# Editing a nanobody against the toxin ParE1/3/4

The surface to be covered on the bacterial toxin ParE1/3/4 is mostly helical, with a strand and a short loop alongside. It mixes hydrophobic side chains with charged ones.

Target: MSVRGKRVVLRREAVRSIDDAVDHYLQEAGAAVALKFVAALEEAWRHLRDFPSTGALRYGAELTIPGLRFWPLNKFPYLVFYIEREDEVDVLLVLHGSRDIPASLQADA

Starting nanobody: DVQLQASGGGSVQAGGSLRLSCVASQNISSFYLLGWYRQVPGSQRERVALILLGAVDYAGSVEGRFTISRDNAKNSIYLQMNNLKPEDSAVYYCRARGVGDYWGQGTQVTVSS

Predicted complex (target, then binder):
Amino acid sequence: MSVRGKRVVLRREAVRSIDDAVDHYLQEAGAAVALKFVAALEEAWRHLRDFPSTGALRYGAELTIPGLRFWPLNKFPYLVFYIEREDEVDVLLVLHGSRDIPASLQADA
Amino acid sequence: DVQLQASGGGSVQAGGSLRLSCVASQNISSFYLLGWYRQVPGSQRERVALILLGAVDYAGSVEGRFTISRDNAKNSIYLQMNNLKPEDSAVYYCRARGVGDYWGQGTQVTVSS
Repeated sequence: MSVRGKRVVLRREAVRSIDDAVDHYLQEAGAAVALKFVAALEEAWRHLRDFPSTGALRYGAELTIPGLRFWPLNKFPYLVFYIEREDEVDVLLVLHGSRDIPASLQADA
Repeated sequence: DVQLQASGGGSVQAGGSLRLSCVASQNISSFYLLGWYRQVPGSQRERVALILLGAVDYAGSVEGRFTISRDNAKNSIYLQMNNLKPEDSAVYYCRARGVGDYWGQGTQVTVSS
């Protein structure tokens, strides 16, 4: 039997940030674009489930968050911030790349 | 247009179990978020358990005691509630969100000490 990838688990703040992003696209661009954003999230979950070590480590040392990685969404300016755990991928936030990333991560911690 | 019908609430003594069900009028695979929320009178509706694109999230107060699940063949979302406590008493609402954002009518859960 092939071992399935790690399960993706969302912090409350990550769920909120996803809802906000979907609402944003529904308001600004309509349902078709919002659904493409959701598809990009699904693609990101599939990738991170199987390959959690492929995300970039840019902010971990600066914010004293060991193991913090991010993964960019395909064709959307959003980044998935997560930590790989022993049994799971722990998603902390999904943020627009133009946000002040250090401030956003510390405010939600 | 999507209709959600919540059921399975009732009265139970502390330590007991209940299983909530929510039946959708359409295929639930089209929704990116499925979940359960609860509300006591005078308070905001609060998140209990969510499935978001296969990722599962629980409120801290219910983690380890409650389990959310889905059955796509039956267009149903479930909440298994074990080791119930009086503070779990509330009206429970199911939610399905995709293009639209739909809520069930609620089902009352009452846990007596």

Nothing here is measured; every structure and outcome is a prediction. Numbering runs sequentially along each chain, not by an antibody scheme, and all edits are in the binder. The starting design has no reliably predicted placement on the toxin.

## Mutant 1: Val99Ile

If the binder acquires Val99Ile, the complex is predicted to be about as stable as before. This slightly longer CDR3 side chain leaves the binder without a settled position, so we keep the starting design.

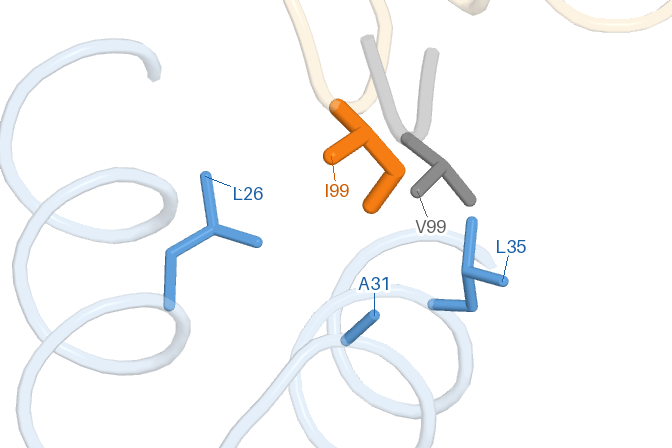
Val99Ile near target Leu26, Ala31 and Leu35, with the old side chain gray, the new one orange and target residues blue. Throughout, dashed lines are the polar contacts of just the one model drawn; the text follows the consensus of the predictions, so the two can differ.

## Mutant 2: Val56Leu and Val99Ile

The predicted effect of Val56Leu with Val99Ile on binding is neutral. Enlarging a CDR2 side chain as well still yields no dependable placement, and neither edit is kept.

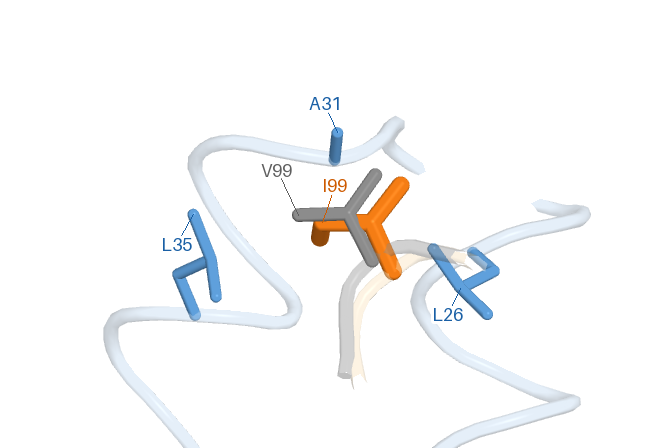
Val99Ile with target Leu26, Ala31 and Leu35.

## Mutant 3: Leu52Val and Val99Ile

For Leu52Val with Val99Ile, the computed consequence is a gain in binding. The binder now settles, with CDR2's Val52 against target Leu10 and Ile99 on a hydrophobic patch of target Leu26, Ala31 and Leu35. Val99Ile alone changed little, so shortening residue 52 seems decisive, perhaps by letting CDR2 sit closer. Both edits are carried forward.

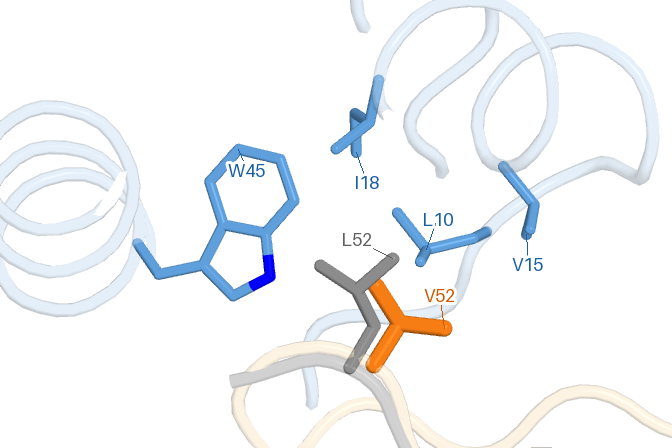
Leu52Val with target Leu10, Val15, Ile18 and Trp45.

## Mutant 4: Leu33Pro and Leu53Trp

Swap in Leu33Pro and Leu53Trp, and predicted binding becomes far weaker. CDR1's Leu33 only grazed target Val15 and Asp19, while CDR2's Leu53 lay against target Leu41, Glu42 and Trp45. The mutant has no reliable placement; proline may distort its loop, or tryptophan may be too bulky.

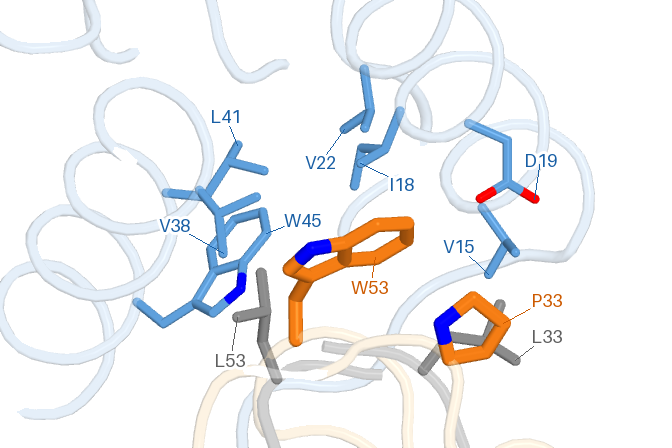
Leu53Trp and Leu33Pro with target Val15, Ile18, Asp19, Val22, Val38, Leu41 and Trp45.

## Mutant 5: Leu53Val and Arg97Asn

With Leu53Val and Arg97Asn, the complex is expected to be less stable. Valine has less reach than the well-packed leucine, and neutral asparagine cannot replace the salt bridge from CDR3's Arg97 to target Asp23. Either could explain why the placement becomes uncertain.

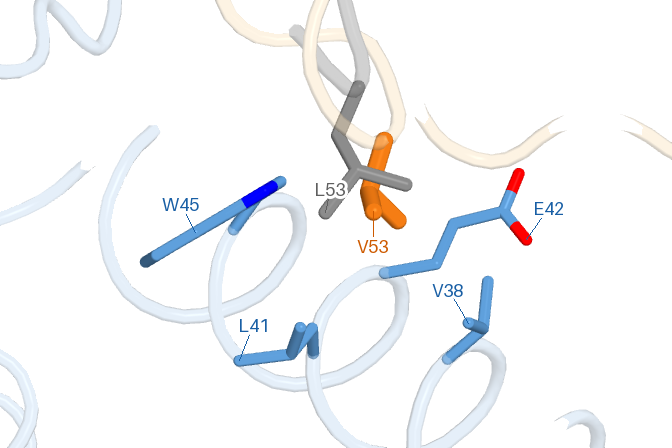
Leu53Val with target Val38, Leu41, Glu42 and Trp45.

## Mutant 6: Tyr32Asn and Ala55Val

The modelled effect of Tyr32Asn with Ala55Val is a large reduction in binding, with no settled complex. CDR1's Tyr32 covered target Ile18, Val22 and Val38 while hydrogen-bonding to Asp19, a span asparagine is unlikely to match. Valine might also crowd the spot where CDR2's Ala55 met target Val8 and Leu10.

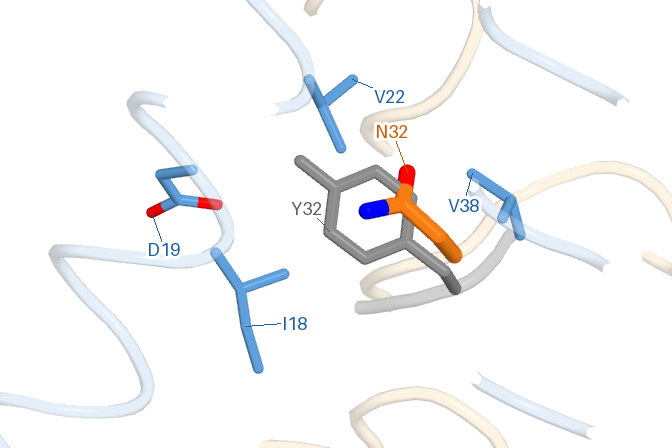
Tyr32Asn with target Ile18, Asp19, Val22 and Val38.

## Mutant 7: Leu53His

For Leu53His, the predicted consequence is a loss of binding strength. This edit alone unsettles the complex, suggesting that a polar ring substitutes poorly for an aliphatic side chain against target Leu41 and Trp45.

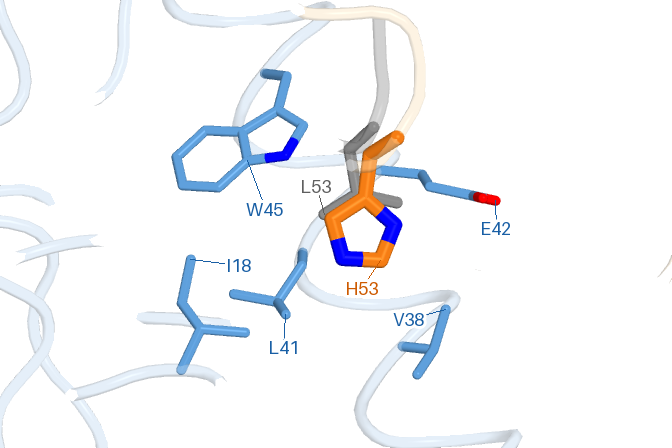
Leu53His with target Ile18, Val38, Leu41, Glu42 and Trp45.

## Mutant 8: Leu53Ile and Gly98Ala

Put in Leu53Ile and Gly98Ala, and predicted binding roughly matches the best design so far. Isoleucine keeps leucine's contacts, adds target Val38 and makes a backbone hydrogen bond to target Trp45, so a similar hydrophobe seems acceptable. In CDR3, Gly98 brushed target Val22, whereas alanine makes no lasting contact. Neither edit is kept.

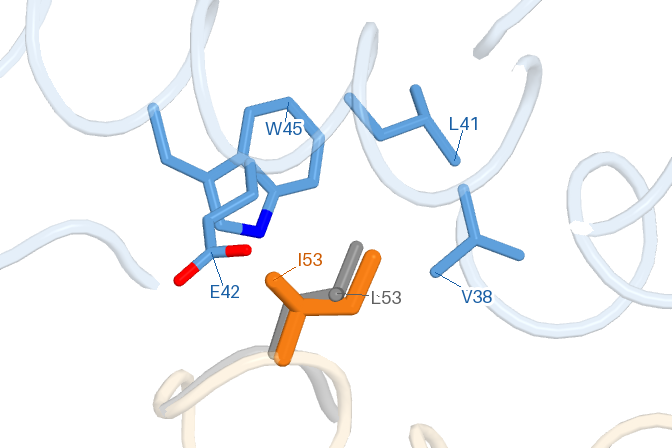
Leu53Ile with target Val38, Leu41, Glu42 and Trp45.

## Mutant 9: Tyr32His and Gly98Ile

Given Tyr32His and Gly98Ile, the complex is predicted to be much less stable, and its placement is lost. Histidine may not reproduce tyrosine's packing and hydrogen bond to target Asp19, while isoleucine could strain a loop shaped around glycine. We cannot separate the two effects.

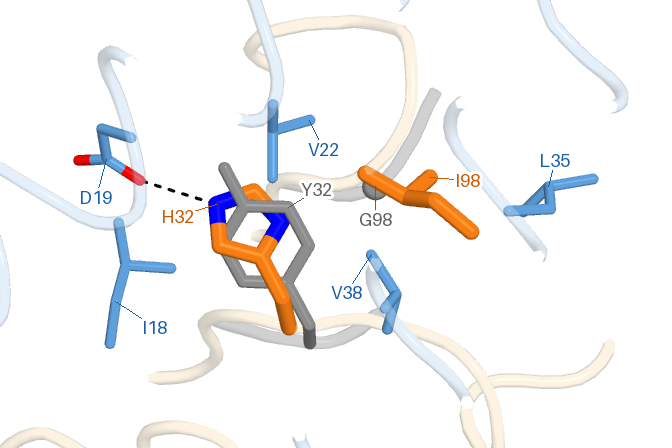
Tyr32His and Gly98Ile with target Ile18, Asp19, Val22, Leu35 and Val38.

## Mutant 10: Arg97Tyr

The computed effect of Arg97Tyr is a large reduction in binding. Tyrosine cannot make the salt bridge to target Asp23, and no convincing placement remains. Together with mutant 5, this points to a need for arginine's charge and reach.

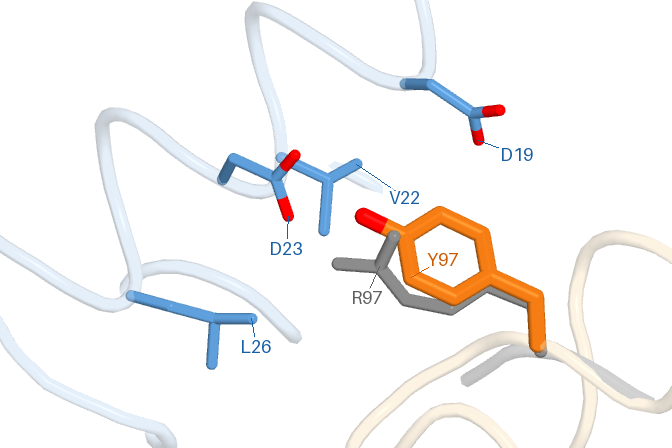
Arg97Tyr, laid onto the earlier design's pose, with target Asp19, Val22, Asp23 and Leu26.

## Mutant 11: Leu33His and Val56Leu

For Leu33His with Val56Leu, the predicted consequence is a large gain in binding. Histidine hydrogen-bonds to target Asp19, which leucine merely skimmed. Residue 56, previously in glancing contact with the target's strand, now pairs backbone to backbone with Val8 and Leu10 there. Target Asp19 also loses its salt bridge to binder Arg95 and gains contact with binder Arg97.

Val56Leu was neutral in mutant 2, but that binder had no settled position, so either edit could be responsible here. Both are carried forward.

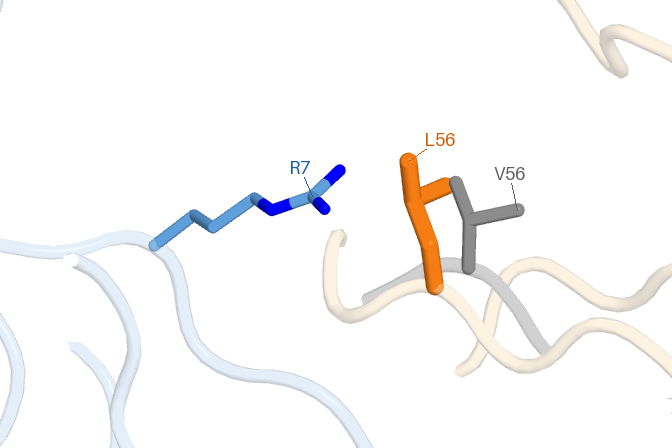
Val56Leu with target Arg7.

## Mutant 12: Asp57Ser

Swap in Asp57Ser, and predicted binding becomes far stronger. The CDR2 aspartate rested on target Val15; serine instead sits against target Leu10 and hydrogen-bonds to its backbone. This plausibly secures the neighboring strand pairing while removing a charge from a hydrophobic surface. This becomes the best design so far.

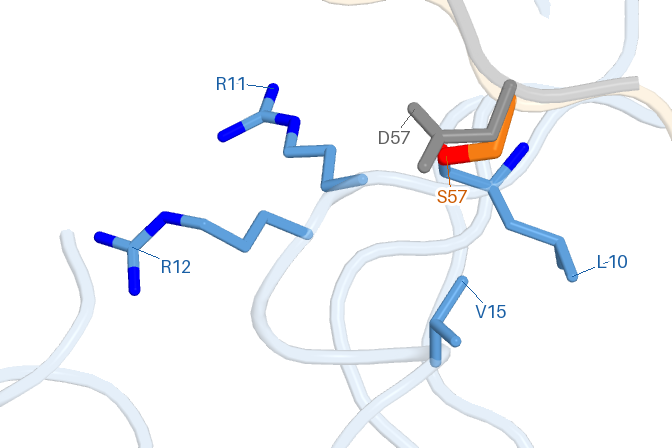
Asp57Ser with target Leu10, Arg11, Arg12 and Val15.

## Mutant 13: Val52Phe and Leu56Phe

If the binder takes on Val52Phe and Leu56Phe, the modelled complex is less stable. Both positions keep their backbone hydrogen bonds, but Phe52 reaches target Ile18 and binder Tyr32 loses it, suggesting competition for space. Binder Glu63 also approaches the like-charged target Glu88.

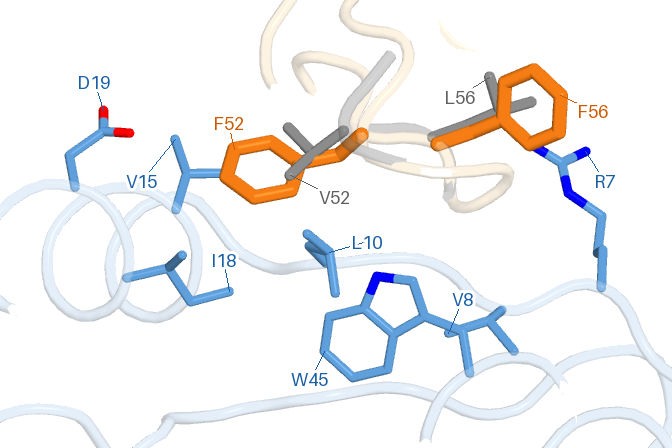
Val52Phe and Leu56Phe with target Arg7, Val8, Leu10, Val15, Ile18, Asp19 and Trp45.

## Mutant 14: Gly98Val

The predicted effect of Gly98Val is a reduction in binding. Glycine lightly touched target Val22 and Leu26; valine just brushes Leu35. Binder Arg97 and Ile99 lose their packing on target Asp19 and Ala31, respectively, although binder Arg95 regains its salt bridge to Asp19. A branched side chain seems to displace CDR3, where the smaller alanine appeared tolerable.

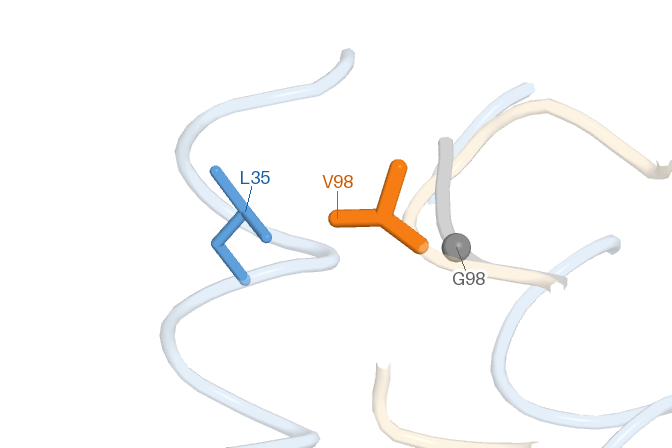
Gly98Val with target Leu35.

## Mutant 15: Leu50Ile

For Leu50Ile, the expected consequence for binding is little or no change. Either CDR2 side chain rests on target Val15. New contacts from binder Tyr32 to target Asp19 and binder Val52 to target Ile18 bring no clear benefit, so leucine stays.

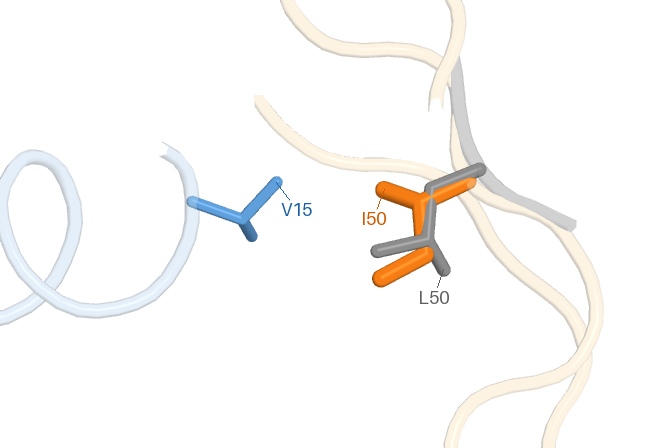
Leu50Ile with target Val15.

## Mutant 16: Val52Phe and Leu53Lys

Introduce Val52Phe and Leu53Lys, and predicted binding weakens. Phe52 leaves target Leu10 and Val15 for Ile18, Val38 and Leu41, while residue 53 loses Leu41. Binder Tyr32 trades target Ile18 for Leu35, and both it and binder His33 lose their hydrogen bonds to target Asp19. Crowding by phenylalanine would fit mutant 13, though lysine may contribute.

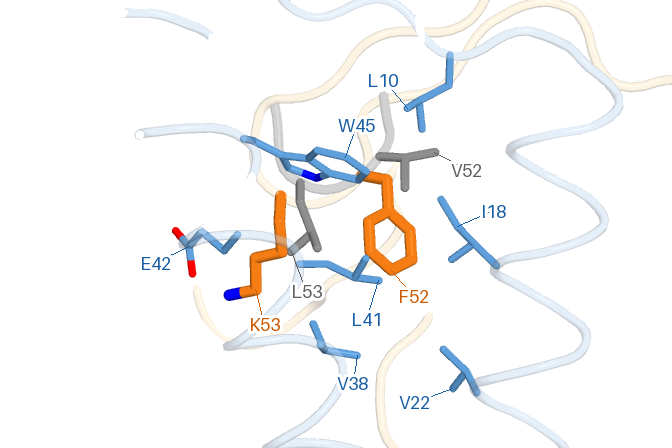
Val52Phe and Leu53Lys with target Leu10, Ile18, Val22, Val38, Leu41, Glu42 and Trp45.

## Mutant 17: Leu53Arg and Arg95Ser

With Leu53Arg and Arg95Ser, the complex is computed to be less stable. Arg53 forms a salt bridge with target Glu42 but, like lysine, gives up Leu41. In CDR3, serine loses Arg95's faint contact with target Asp19. Among other shifts, binder Tyr32, Val52 and Ile99 let go of target Ile18, Val15 and Leu26, respectively. The added charge pairing apparently does not repay the lost packing.

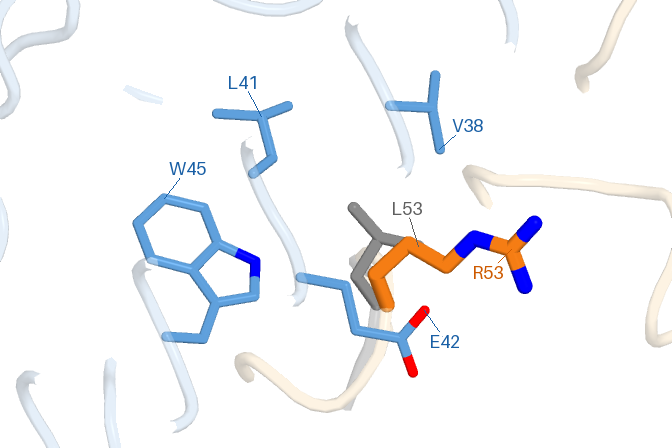
Leu53Arg with target Val38, Leu41, Glu42 and Trp45.

## Mutant 18: Tyr32Lys and Leu56Tyr

The predicted effect of Tyr32Lys with Leu56Tyr is a large reduction in binding. Lys32 keeps target Val38 and forms a salt bridge with Glu42, but abandons Ile18, Val22 and Asp19. Tyr56 retains the strand pairing and adds contact with target Arg7. Losing Tyr32 is the likelier cause, though it is never replaced alone.

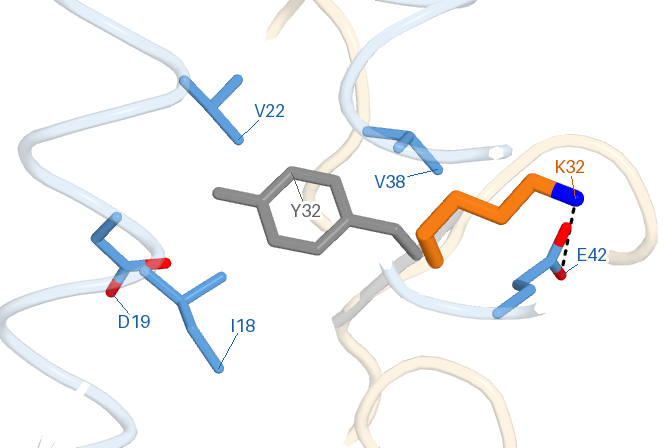
Tyr32Lys with target Ile18, Asp19, Val22, Val38 and Glu42.

## What this target wants

The best design overall is mutant 12, carrying Leu33His, Leu52Val, Val56Leu, Asp57Ser and Val99Ile. It has a confidently modelled interface and is predicted to bind far better than the start.

Final nanobody: DVQLQASGGGSVQAGGSLRLSCVASQNISSFYHLGWYRQVPGSQRERVALIVLGALSYAGSVEGRFTISRDNAKNSIYLQMNNLKPEDSAVYYCRARGIGDYWGQGTQVTVSS

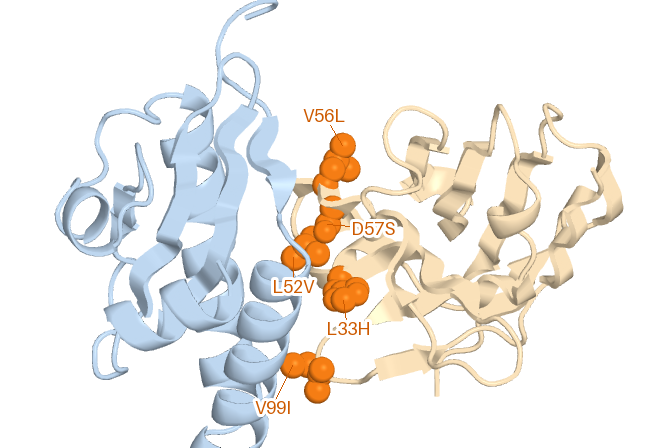
The final complex, with the target pale blue, the binder pale orange and side chains that differ from the start as orange spheres.

Along the target's strand, the predictions favor a CDR2 that pairs through the backbone of Leu56, flanked by small Ala55 and a serine at 57 that hydrogen-bonds to the backbone of target Leu10.

On the hydrophobic helical surface, they favor modest aliphatic side chains: leucine or isoleucine at binder positions 50 and 53, valine at 52 and isoleucine at 99. Binder Tyr32 suits the spot where this surface meets target Asp19, offering both a ring and a hydroxyl. Target Asp19 also takes a hydrogen bond from binder His33, and binder Arg97 forms salt bridges with both it and target Asp23.

The predictions argue against replacing binder Tyr32 or Arg97, and against bulk at 52, rings or charges at 53 and branching at 98, though several of these lessons rest on paired edits. Neither mutant that gains a salt bridge to target Glu42 while losing hydrophobic packing comes out ahead.